Designing a nanobody against a Listeria primase-like DNA-binding domain

The target is a Listeria protein containing a primase-like DNA-binding domain, and the sequence used may be just one domain of it. The site is mostly helical, with acidic, basic and hydrophobic side chains, and is flanked by strands and loops.

Target sequence: GLGMPKAVEKASSEYKSEMDVITAFIEDCCDVGEKQEVDVKVLYETYREWAKDNGQYLMSNTKFGKELGLKFEKKKTNSRRKYIGVALNKEYFKINMNF

Starting nanobody: QVQLQESGGGLVQAGGSLRLSCAASGSLDYILAMGWYRQAPGKLRELVAAIPINGDTLYADSVKGRFTISRDNAKNTVYLQMNSLKAEDTAVYYCNALRILDGRPTDYWGQGTQVTVSS

This is the structural model for those sequences.
């Protein structure tokens, strides 16, 4: 059988690891749904907080935006860019507002 | 960087109503939520109601059905409509904005407005 070249294996493994982090963030902090939305800037900063708090890989704004854009459409309304289909969940707000 | 100006407090008889307003100015990007907290003498400050920038409003159990939080995005203003007021609602009410930047949440507070409910 043919194994993948080392460069392809490394790139594939790195990509899969980054997607695992994004999946974990969404599972922990977000609700996914047709009518959900969230500001692009707010979601990235929330991801940064979460990644630092959980010892997770901290990707750049550009890379995060590219990866999230593959999953969720970005729209601009009133000079604000938003992801459509995802929002921060109620539990996130309960914790951060001491409910 | 975020300035919050409350208004609408005062003296009201039990069963009455008041509407608090909080006008926000300054660096309004990265706001996660705005809300109202209150502090009565000898008690800890407590959250009354919150309105996330995206998502459902939240209320303390003690005010559900009596208070309504709302937002006017055009005016960058958050309101707290307080109905069926009770003596127990007497407190200083503080507007709060929760902002996140550089992965760090930060609270901003107004000066507070006194609400006094007489029997």

Nothing here comes from measurement: all structures and outcomes are computed. Numbering is sequential along each chain, not by an antibody scheme. Each round alters the best nanobody so far, called the reference.

Nanobody Ile53, in CDR2, grazes target Asp39. How does the Ile53→Tyr variant bind compared with the reference? It is predicted to bind about as well. The tyrosine rests against target Asp39 and Arg80 and hydrogen-bonds to the latter, but with no evident benefit, so the starting design remains the reference.

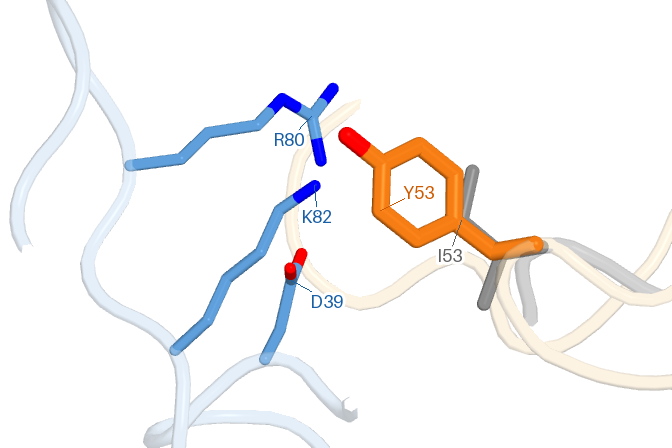
Ile53→Tyr near target Asp39, Arg80 and Lys82, with the old side chain gray, the new one orange and target residues blue. These views use one predicted model apiece and draw its polar contacts as dashes; the text goes by what most predictions agree on, which may be fewer bonds.

Nanobody Leu101, in CDR3, only brushes target Glu45. Is Leu101→Trp a neutral change? Yes, as modelled, and it is not kept. The much larger tryptophan makes the same faint contact, suggesting that this side chain lies outside the main interface.

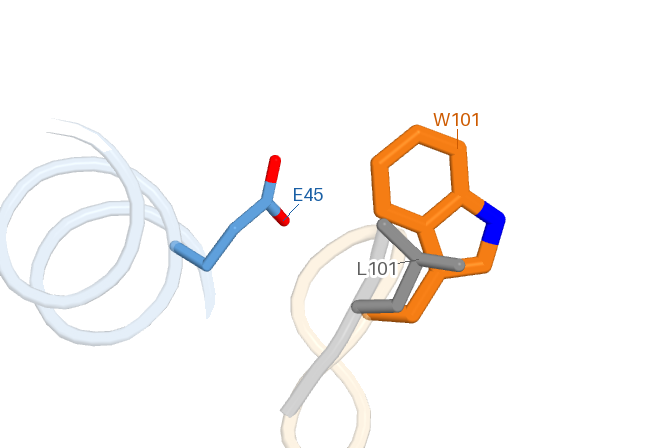
Leu101→Trp beside target Glu45.

Nanobody Leu32, in CDR1, lies against target Val42 and Tyr92, Pro52 in CDR2 meets target Phe93, and Leu101 skims target Glu45. Does Leu32→Tyr/Pro52→Ser/Leu101→Ala affect binding? It seems to: predicted binding weakens greatly, and the set is dropped. Tyr32 additionally reaches target Leu88 and Phe93, and the other two keep their partners, but nanobody Ile100 loses target Thr46 and Glu49. The bulky ring or the loss of proline's rigidity may shift the fit, though the effects cannot be separated.

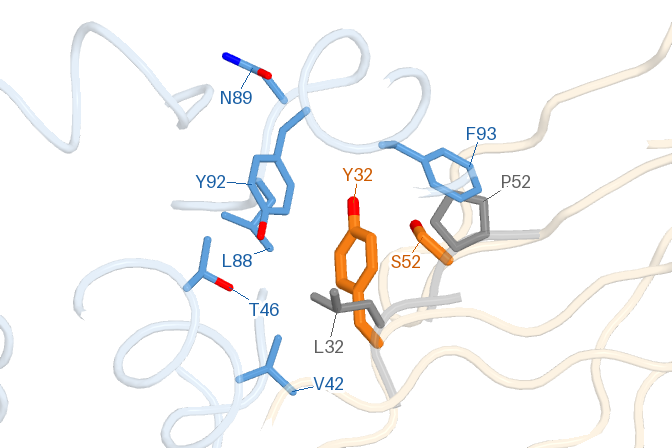
Leu32→Tyr/Pro52→Ser with target Val42, Leu88, Tyr92 and Phe93.

Nanobody Tyr59, in CDR2, makes slight contact with target Phe99. Is Tyr59→Leu worth synthesizing for tighter binding? Probably not; predicted binding looks unchanged, and the reference stays. Leucine is just as peripheral, and a new contact between nanobody Leu58 and target Lys94 makes no apparent difference.

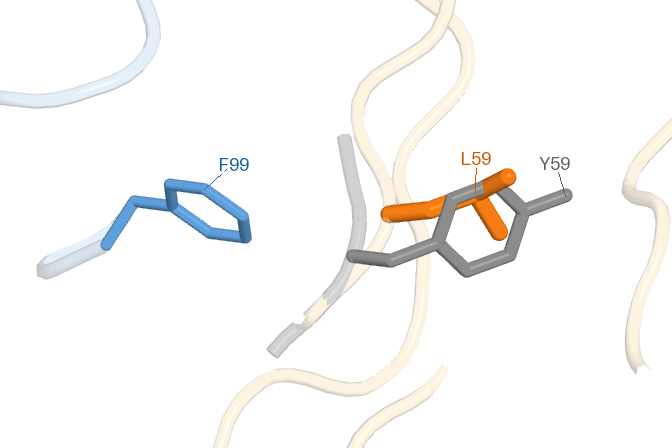
Tyr59→Leu beside target Phe99.

Nanobody Pro52 touches target Phe93. In CDR3, Ile100 lies along target Glu45, Thr46 and Glu49, and the Gly103 backbone hydrogen-bonds to Glu45. How does Pro52→Ala/Ile100→Leu/Gly103→Met compare with the reference? It is predicted to bind far more weakly and is discarded. No reliable binding arrangement emerges. Two closely fitted loops change together, so no single substitution can be blamed.

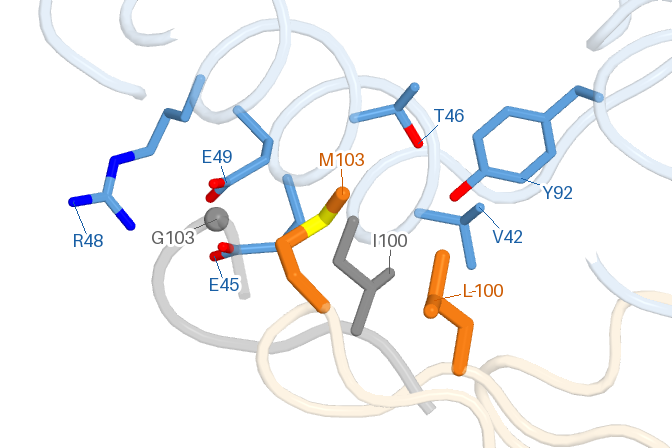
Ile100→Leu/Gly103→Met with target Glu45, Thr46, Arg48 and Glu49.

Nanobody Leu32 contacts target Val42 and Tyr92, and Asn54 in CDR2 contacts target Glu37. Asp102, in CDR3, forms a salt bridge with target Arg48 and backbone hydrogen bonds to Glu45 and Lys52, though its charge sits near that of Glu45. Is Leu32→Ile/Asn54→Val/Asp102→Glu neutral? No, it is predicted to be strongly detrimental and is not adopted. The substitutions look modest, yet the nanobody's placement becomes uncertain, leaving no contacts to explain why.

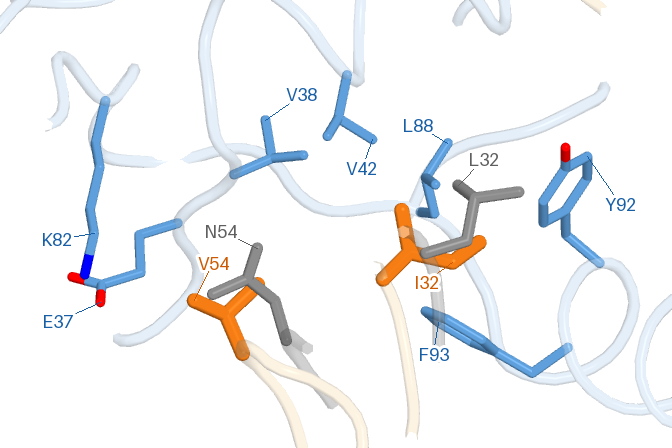
Leu32→Ile/Asn54→Val with target Glu37, Val42, Tyr92 and Phe93.

Nanobody Asp102 links CDR3 to target Glu45, Arg48 and Lys52. Does Asp102→Pro affect binding? It appears to: modelled binding weakens sharply, so the aspartate stays. Proline makes no lasting contact, nanobody Gly103 loses its bond to target Glu45, and nanobody Ile100 and Pro105 lose target Glu49. Proline has no backbone NH to donate and restricts loop shape, which probably dislodges this whole stretch.

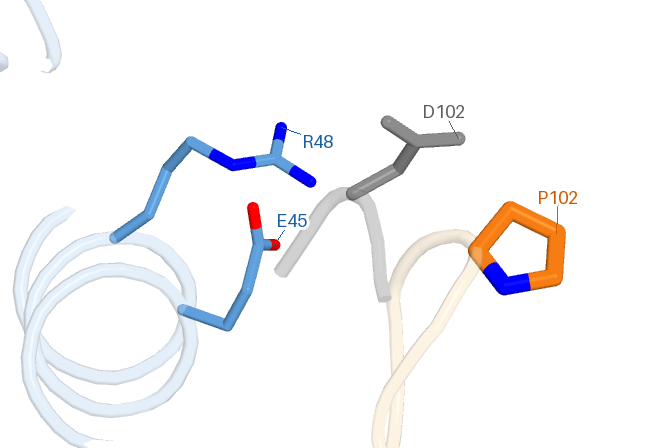
Asp102→Pro near target Glu45 and Arg48.

Nanobody Ile100 sits against target Glu45, Thr46 and Glu49. Is Ile100→Thr worth making? No, it is expected to bind much worse and is set aside. The complex cannot be modelled with confidence. Threonine is also branched, but smaller and polar, so isoleucine's hydrophobic bulk probably anchors the loop on this helix.

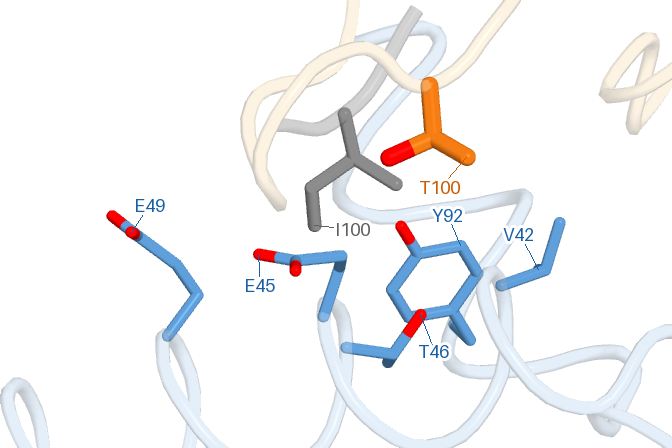
Ile100→Thr with target Val42, Glu45, Thr46, Glu49 and Tyr92.

Nanobody Gly103 hydrogen-bonds to target Glu45 through its backbone. How does the Gly103→Tyr variant bind? Far more weakly than the reference, by prediction, so glycine is retained. No dependable placement is found. The loop may need glycine's flexibility or lack room for a large side chain, either of which also fits the earlier set containing methionine here.

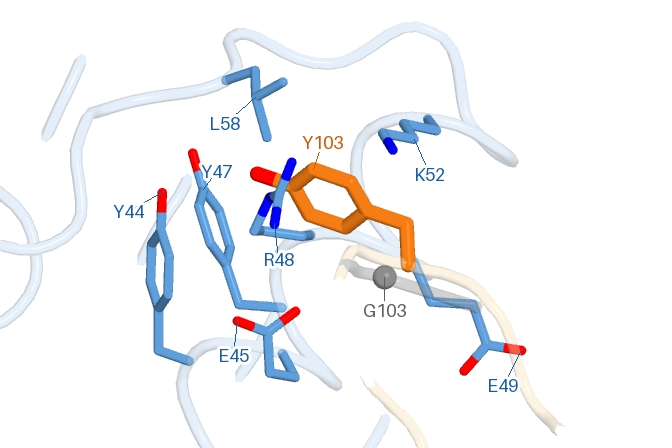
Gly103→Tyr laid onto the earlier design's pose, near target Glu45, Arg48, Glu49 and Lys52.

Nanobody Pro105, in CDR3, rests on target Glu49. Is Pro105→Thr neutral for binding? No, it is predicted to be beneficial, and the variant becomes the reference. Threonine only grazes target Glu49, Tyr92 and Asn96, while nanobody Leu98 loses target Asn96. These contacts do not explain the gain; releasing proline's constraint may let the loop settle better.

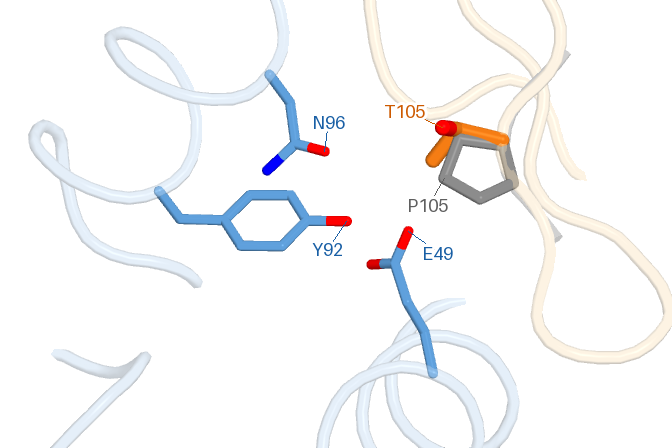
Pro105→Thr with target Glu49, Tyr92 and Asn96.

Nanobody Leu32 still contacts target Val42 and Tyr92. Does Leu32→Ile alone affect binding? It seems to: predicted binding improves, and the substitution joins Thr105 in the reference. Isoleucine keeps both partners and adds target Phe93, while the nanobody's Thr105 backbone now bonds to target Glu49. Branching nearer the backbone probably suits this hydrophobic patch. Its earlier appearance in an unfavorable trio shows how little a combined result says about each member.

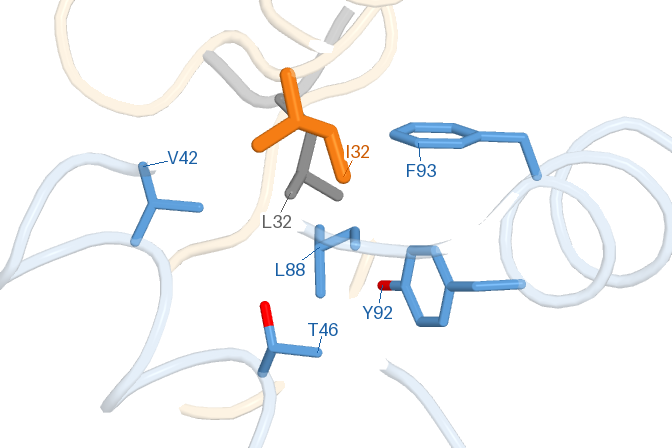
Leu32→Ile with target Val42, Leu88, Tyr92 and Phe93.

Nanobody Ile53 now has no consistent target contact. Is Ile53→Tyr worth synthesizing in this background? Probably not; computed binding is about the same, and the reference stands. The ring only skims target Arg80 and Lys82, apparently too loosely to help.

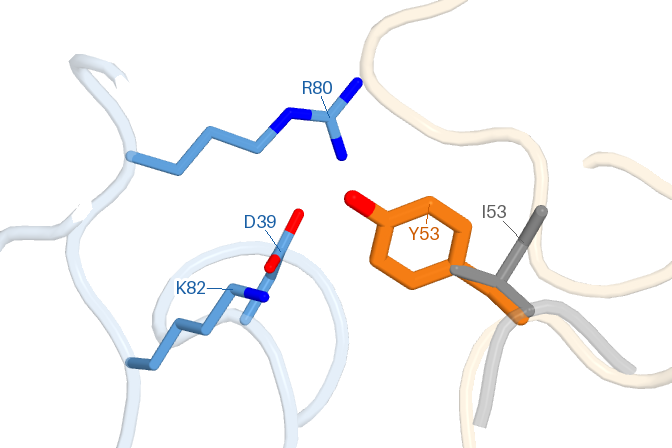
Ile53→Tyr near target Asp39, Arg80 and Lys82.

Nanobody Met34, in CDR1, brushes target Met97, and Ile53 lacks a stable partner. Asp102 now has only its backbone bond to target Glu45, with the two negative charges still close. How does Met34→Arg/Ile53→Tyr/Asp102→Gly compare with the reference? It is predicted to bind more tightly, and all three are carried forward. Arg34 remains marginal. Tyr53 now nestles against target Val38, Leu88 and Phe93 and hydrogen-bonds to the backbone of target Glu37 and Leu88. Gly102 keeps the Glu45 bond without the like charge. Nanobody Asp56 and Thr57 also engage target Lys90. Tyrosine's new seat and reduced repulsion are plausible causes, but tyrosine alone was neutral, and no substitution can take sole credit.

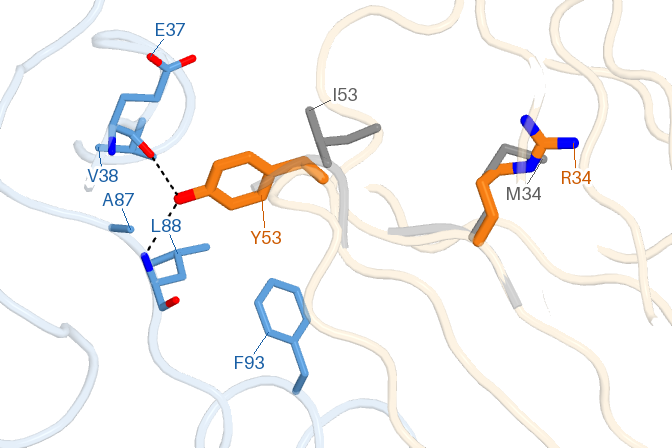
Met34→Arg/Ile53→Tyr with target Glu37, Val38, Leu88 and Phe93.

Nanobody Tyr53 sits among target Val38, Leu88 and Phe93, bonded to the Glu37 and Leu88 backbone. Is Tyr53→Arg neutral? No, it is predicted to be severely detrimental, and tyrosine stays. The model no longer places the nanobody convincingly. Arginine is probably a poor match for a largely hydrophobic niche with target Arg80 nearby.

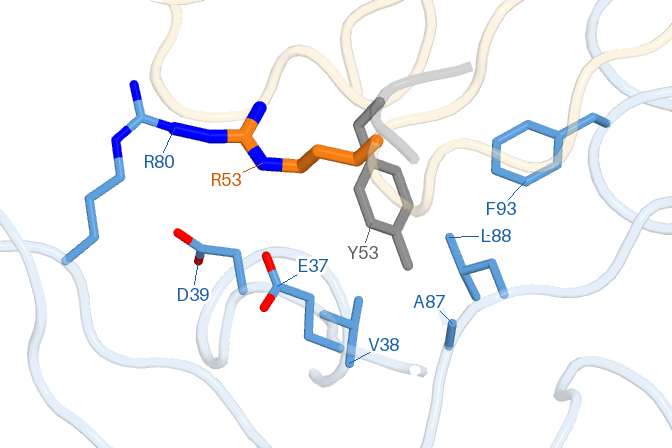
Tyr53→Arg with target Glu37, Val38, Arg80, Leu88 and Phe93.

Nanobody Tyr30, in CDR1, lies against target Lys41 and Glu45. Does Tyr30→Leu affect binding? It doesn't appear to in the prediction, and the reference is unchanged. Leucine keeps Lys41 and trades Glu45 for target Val42, while nanobody Asp29 loses a salt bridge with target Arg80. An aromatic ring seems dispensable here.

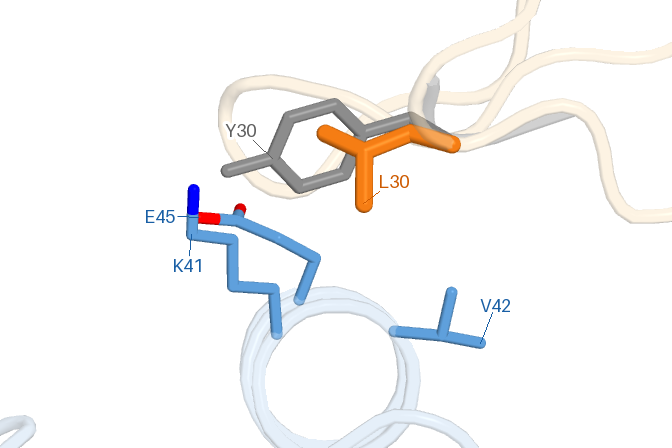
Tyr30→Leu with target Lys41, Val42 and Glu45.

Nanobody Ala33, in CDR1, meets target Phe93 and Met97. Is Ala33→Leu worth synthesizing? No, it is predicted to bind much worse and is rejected. Leucine keeps both partners, but among the surrounding shifts, nanobody Thr57, Leu58 and Leu98 lose target Lys90, Phe93 and Met97, respectively. The extra bulk probably wedges apart an already snug fit.

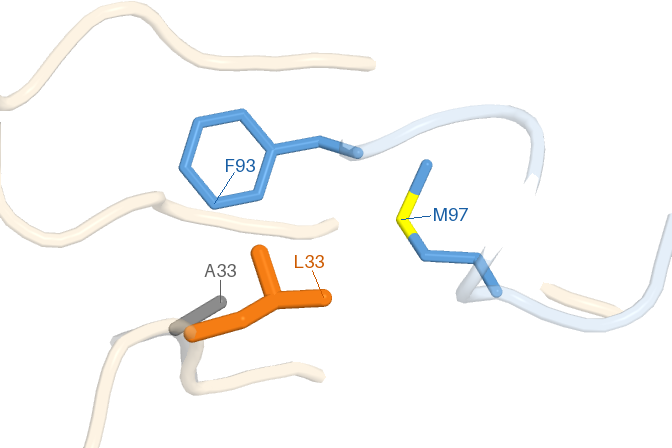
Ala33→Leu against target Phe93 and Met97.

The best design carries Leu32→Ile/Met34→Arg/Ile53→Tyr/Asp102→Gly/Pro105→Thr. It is predicted to bind far better than the starting nanobody, with a confidently modelled interface.

Final nanobody: QVQLQESGGGLVQAGGSLRLSCAASGSLDYIIARGWYRQAPGKLRELVAAIPYNGDTLYADSVKGRFTISRDNAKNTVYLQMNSLKAEDTAVYYCNALRILGGRTTDYWGQGTQVTVSS

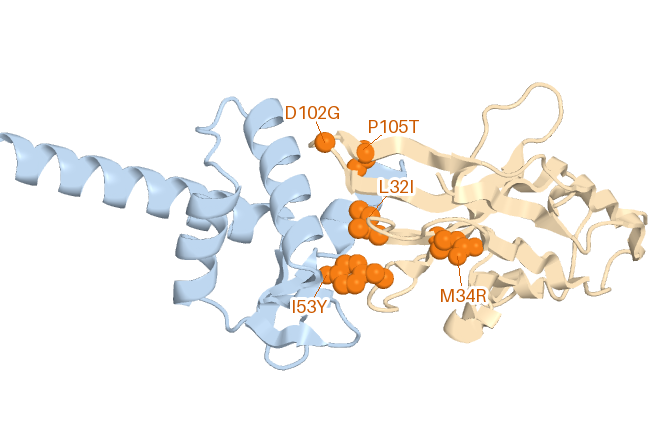
The whole final complex, with the target pale blue, the nanobody pale orange and side chains that differ from the start as orange spheres.

The predictions favor a close hydrophobic fit around target Val42, Tyr92, Phe93 and Met97. On the nanobody, that means branched isoleucine at 32 and small alanine at 33, supported by Leu47, Ala50, Pro52, Leu58 and Leu98, which were not varied individually. In the final background, tyrosine at 53 suits the niche by target Val38 and Leu88, offering both a ring and hydrogen bonds.

Along the helix bearing target Glu45 and Glu49, they favor hydrophobic isoleucine at nanobody position 100, a backbone free to hydrogen-bond at 102 and 103, both glycine in the best design, and threonine over proline at 105. Nanobody positions 30, 59 and 101 tolerate the replacements tried, without gain. They argue against extra bulk at nanobody 33 or 103, a small polar residue at 100, proline at 102 and arginine at 53.